# Designing a minibinder against a prevent-host-death protein

The target is the prevent-host-death protein from Cystobacterineae.

Target sequence: MTPLPDARLALRRGQAVVLVTGRPLRILLPDATGFLTMKERAKRELRPDKTKDSFDMFAYVKLVGPQSVRASLLQAGEAGRALRDRLLTLFWNTEAPGPRDVIRYAASLDADEQALLAQAAVDLFAEL

Starting binder sequence: SLSEKYTILRVKNRHVARALADHFRKNGIAVELRVNDDGDSLILVDASVSERTVNDTIVDFFN

Here is the predicted structure of the unmutated complex.
């Protein structure tokens, strides 16, 4: 039994991906609040027609873990809570811009795959 | 022993895993992707690729 490997590794500013069959590899990703601030602003203000910023936000939260991202956002006070609210809005339901961008970026998905992925994105951000 | 031959990245979404594996390949890093229907995927990176290179490639994916 591996005691709390994913949760503990993901709480650091250096975000770690836990290897299933090897030693933990510590991946040093950008701080969650800083990264998501930049990507959410890019999606909203700079390139709203591009799909990659929403996909990157989804992939980042999936890799880091929503509990660790939530902790980072709450530590950032009012700005972090405002960002959390904008992220929840961006991924509010399967028709929202976030999940739509995610399925478009993933490309070449049939309708059933698109529905599952869009819902996975909604569910992931609901945990923030 | 798979871990002796590979650095193994567990990715809990197959679409994220495919996008990340494609990114490694675009950067000249050969990887194997083992995708299952449970949503867990393994990206196998040859052990000769340094951990710093693996980290930098993942960080670059988000740029």
């Amino acid at each position: 039994m591996t005691p709390l490997p994913d949760a503990r590794l993901a709480l650091r500013r250096g975000q770690a991906v836990v290897l299933v069959t090897g030693r933990p590899l510590r991946i040093l990703l950008p701080d969650a609040t800083g990264f998501l601030t930049m990507k959410e602003r890019a999606k909203r203000e700079l390139r709203p027609d591009k799909t990659k910023d929403s996909f990157d936000m989804f992939a980042y939260v999936k890799l880091v873990g929503p509990q660790s991202v939530r902790a980072s956002l709450l530590q950032a006070g009012e700005a972090g809570r405002a960002l959390r609210d904008r992220l929840l809005t961006l991924f509010w339901n399967t028709e929202a811009p976030g999940p739509r961008d995610v399925i478009r970026y993933a490309a070449s998905l049939d309708a059933d795959e698109q529905a599952l992925l869009a819902q996975a994105a909604v569910d992931l951000f609901a945990e923030l | 022993s798979l871990s002796e031959k590979y650095t193994i990245l567990r990715v809990k979404n197959r679409h994220v895993a495919r996008a990340l594996a494609d990114h490694f390949r675009k950067n000249g890093i050969a990887v194997e992707l083992r995708v299952n229907d449970d949503g867990d995927s393994l990206i196998l990176v040859d052990a000769s690729v340094s951990e710093r290179t693996v980290n930098d490639t993942i960080v670059d994916f988000f740029n």

All structures and binding effects described here are predicted by computer, not measured in a laboratory.

## Step 1: F62W

What happens when F62, in the binder's second helix, grows to tryptophan?

Prediction: F62W is expected to be a much weaker binder than the starting design. Both side chains contact target L29, F35, D56, A59, Y60 and L63, but binder V16 loses target F58 and binder N55 loses target I27. Tryptophan may fit only by disturbing packing elsewhere.

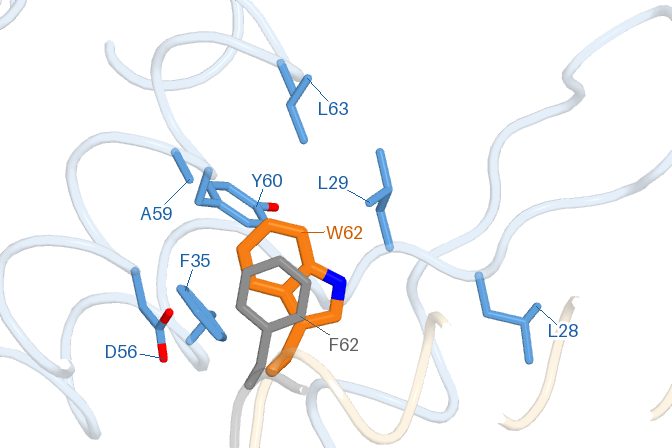
F62W, with the old side chain gray, the new one orange, and target residues including F35, Y60 and L63 blue. Dashes in these pictures mark polar contacts in a single prediction; the text goes by what most predictions agree on, which may be fewer bonds.

## Step 2: V16F

How does phenylalanine fare in place of V16, in the binder's first helix?

Prediction: Expect a far weaker binder. Valine rests against target F58 and A59, whereas the variant cannot be placed reliably on the target. There is probably too little room for a ring.

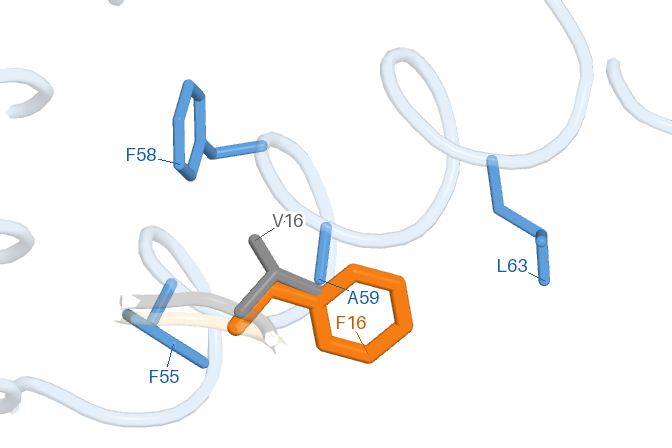
V16F with target F55, F58, A59 and L63.

## Step 3: V59S

What if binder V59, in the second helix, becomes serine?

Prediction: A much weaker binder is expected. Valine only grazes target L28 and L29, yet serine leaves the binding mode uncertain. Such light contacts do not explain so large a loss.

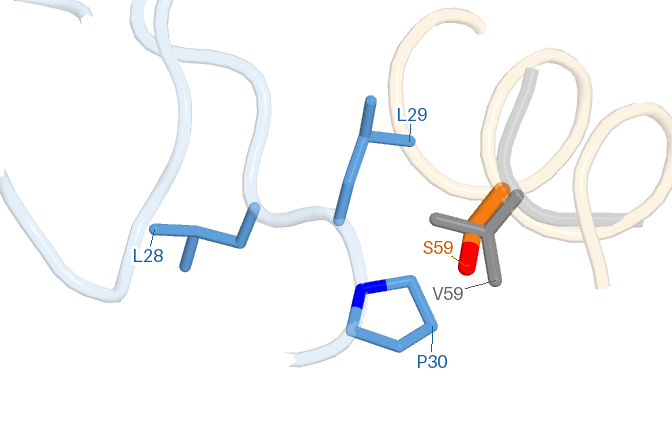
V59S overlaid on the earlier pose, with target L28, L29 and P30.

## Step 4: V16W

What does tryptophan do at binder position 16?

Prediction: V16W is expected to bind far more weakly. Valine's fit against target F58 and A59 gives way to an unreliable arrangement. As with phenylalanine, bulk is the likely problem.

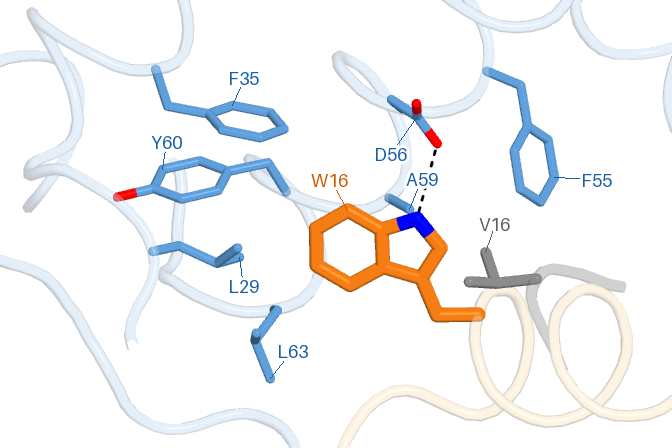
V16W with target F35, F55, A59 and Y60.

## Step 5: F62K

Can lysine stand in for binder F62?

Prediction: This substitution is expected to make a far weaker binder, with no dependable pose. Phenylalanine occupies a largely hydrophobic pocket, where burying a charge probably costs more than pairing with target D56 could repay.

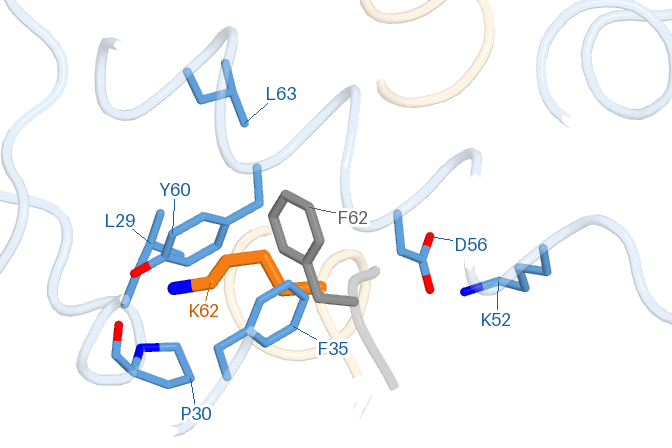
F62K overlaid on the earlier pose, with target F35, D56 and Y60.

## Step 6: N55L

What follows when N55, in the binder's second helix, becomes leucine?

Prediction: The expected result is a much weaker binder, its placement unresolved. Asparagine touches target I27 and L28 and hydrogen-bonds to the L28 backbone. Leucine has no polar group, which this stretch of target backbone may need.

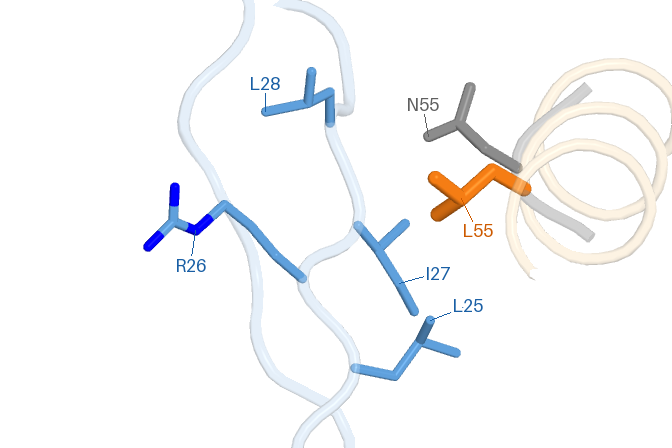
N55L with target L25, R26, I27 and L28.

## Step 7: K12I

How does isoleucine compare with K12, in a binder loop?

Prediction: K12I is expected to be a far weaker binder. Lysine forms a salt bridge with target D6, and no convincing complex emerges with isoleucine. Losing the charge may be responsible, or a branched side chain may suit the loop poorly.

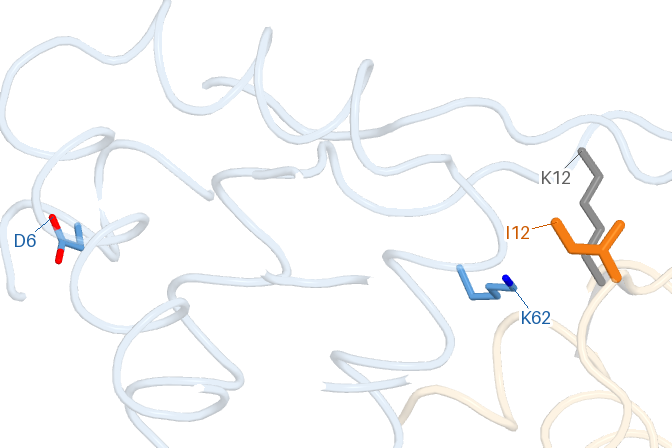
K12I with target D6 and K62.

## Step 8: N55Q

What if binder N55 is lengthened to glutamine?

Prediction: N55Q is expected to be a stronger binder and becomes the current lead. Glutamine keeps target I27 but gives up both the packing and the hydrogen bond with L28, so the contacts do not explain the gain. Set beside leucine, it suggests that an amide matters more than that particular bond.

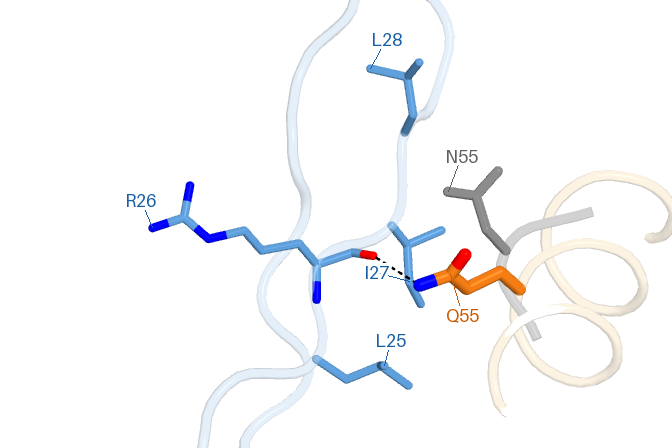
N55Q with target L25, R26, I27 and L28.

## Step 9: V16S

With N55Q carried forward, how does serine fare at binder position 16?

Prediction: Expect a much weaker binder than the current lead, with no settled position on the target. Small, polar serine probably cannot replace valine's packing against target F58 and A59. Together with the aromatic variants, this points to a compact hydrophobic side chain.

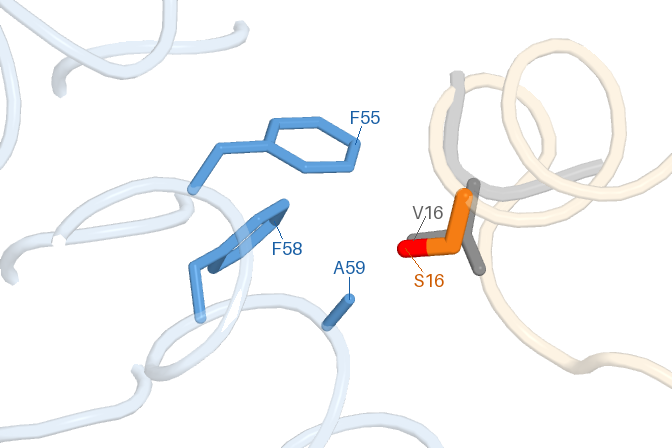
V16S with target F55, F58 and A59.

## Step 10: F61W

What happens when F61, near the end of the binder's second helix, becomes tryptophan?

Prediction: A far weaker binder is expected. In the current lead, F61 lies against target F55 and its backbone hydrogen-bonds to target K52. With tryptophan the pose becomes doubtful, perhaps through crowding.

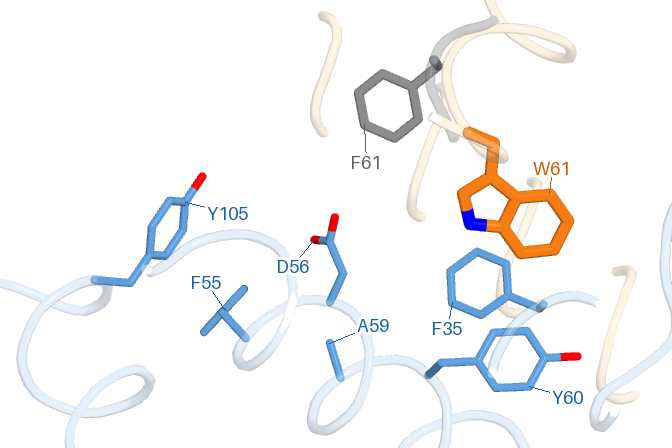
F61W with target F35, F55 and Y105.

## Step 11: F61E

How about glutamate in place of binder F61?

Prediction: F61E is expected to bind much more weakly, and its docking is uncertain. Glutamate could still offer a backbone hydrogen bond to target K52, but a carboxylate is probably a poor partner for the ring of target F55.

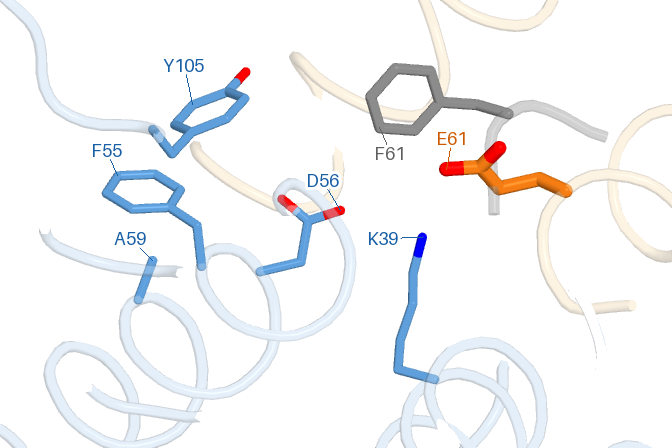
F61E with target K39, F55, D56 and Y105.

## Step 12: E51I

What does isoleucine do in place of E51, early in the binder's second helix?

Prediction: The variant is expected to be a weaker binder. Both side chains touch target L25, so packing offers no explanation. Glutamate's negative charge may be useful near target R23.

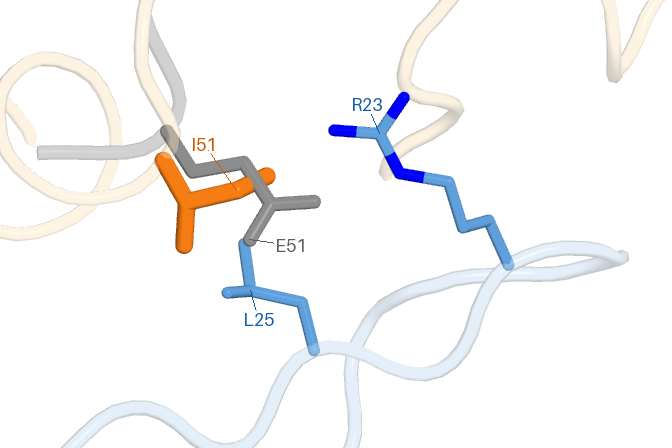
E51I with target R23 and L25.

## Step 13: R10M

What if R10, on the binder's first strand, becomes methionine?

Prediction: Weaker binding is expected. Arginine brushes target L19 and V20. Methionine does likewise and just reaches T21, while binder Q55 gains target L28. These additions do not explain the decline, which may reflect the lost charge.

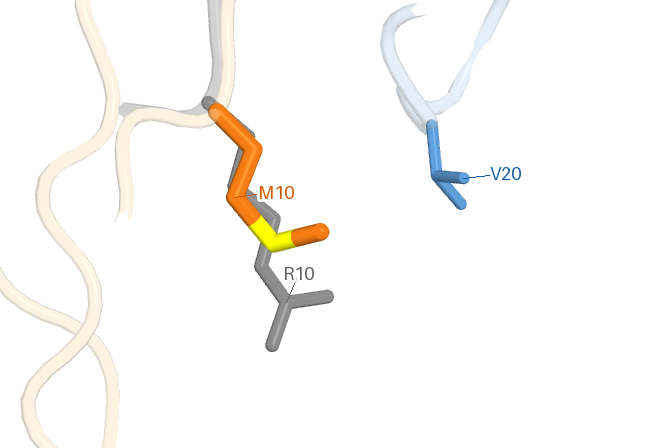
R10M with target V20.

## Step 14: N13D

How does aspartate compare with N13, in the loop before the binder's first helix?

Prediction: N13D is expected to be a stronger binder, and it joins N55Q in the current lead. Aspartate keeps the contacts with target F58 and K62 and adds a salt bridge to K62. The binder also shifts, bringing its I8, L9 and R10 against target P5, A7 and D6 respectively, while its F62 loses target L63. Both the charge pair and the strand contacts may contribute.

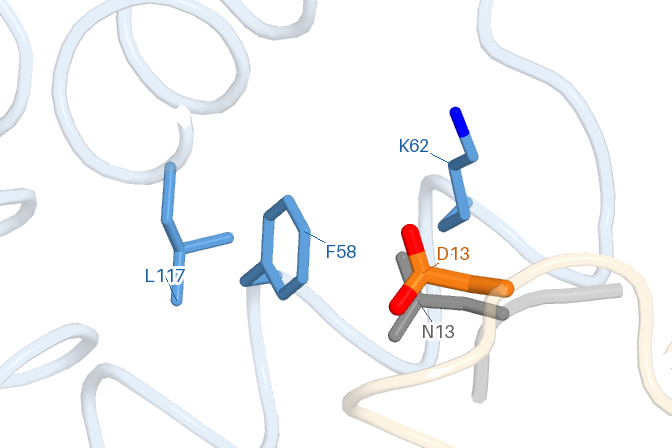
N13D with target F58, K62 and L117.

## Step 15: V54I

On the N13D/N55Q design, what comes of enlarging second-helix V54 to isoleucine?

Prediction: Binding is expected to be about the same, so valine stays. It has no consistent target contact, while isoleucine skims target L25. Binder F62 regains target L63, but the strand's packing on P5, A7 and D6 disappears. These changes may offset one another.

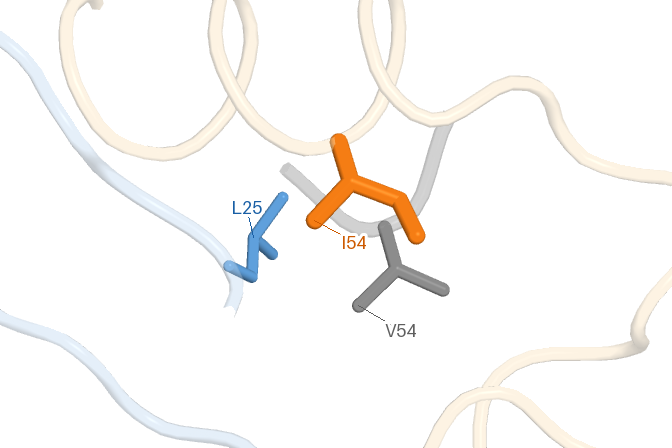
V54I with target L25.

## Step 16: H15Y

What happens when H15, in the binder's first helix, becomes tyrosine?

Prediction: Expect a weaker binder. Either ring sits against target L109 and L117, but binder I8 and L9 lose target P5 and A7. Binder K12 also parts from the similarly charged target R8, apparently too little compensation. The larger ring may nudge the strand out of place.

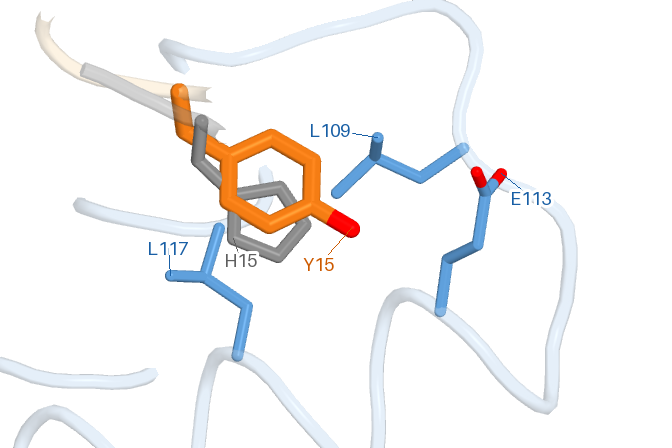
H15Y with target L109, E113 and L117.

## Step 17: R10L

How does leucine fare at binder position 10?

Prediction: R10L is expected to be a weaker binder. In the current lead, arginine lies against target D6 and forms a salt bridge with it. Leucine finds no lasting partner, and binder I8 and L9 lose their packing too. As with methionine, a hydrophobic side chain seems a poor exchange for the charge.

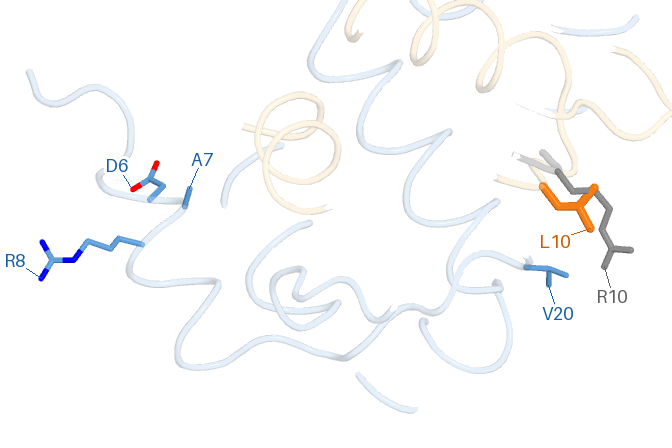
R10L with target D6, A7, R8 and V20.

## What this target wants from a binder

The best design is N13D/N55Q, expected to be a much stronger binder than the start, with a confidently modelled interface.

Final binder sequence: SLSEKYTILRVKDRHVARALADHFRKNGIAVELRVNDDGDSLILVDASVSERTVQDTIVDFFN

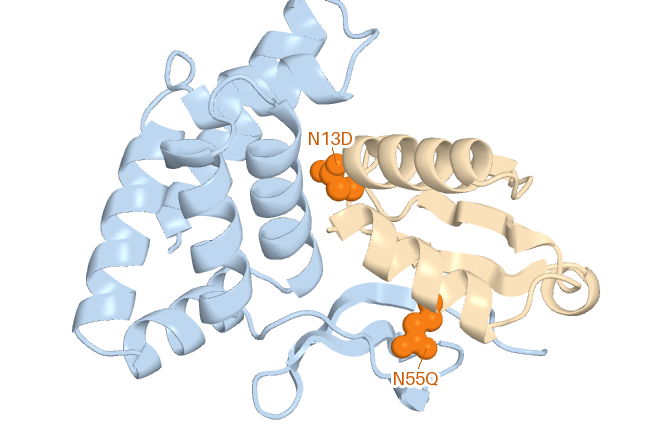
The final complex, with the target pale blue, the binder pale orange, and the N13D/N55Q side chains as orange spheres.

The predictions favor a hydrophobic center with closely matched sizes: binder F62 in the pocket around target L29, F35 and Y60, F61 against target F55, and V16 against target F58 and A59. They disfavor tryptophan at all three, the charges tried at 61 and 62, and phenylalanine or serine at 16. Binder position 59, which ends up against target I27, also does better with valine than serine.

Around that center, the predictions favor polar and charged binder residues: aspartate at 13 for target K62, arginine at 10 for D6, glutamate at 51 for R23, and glutamine at 55, which in the final model hydrogen-bonds to the backbone of target R26. They also favor keeping binder K12, and H15 over tyrosine. Hydrophobic replacements at 10, 12, 51 and 55 are best avoided, since every one tried is predicted to weaken binding.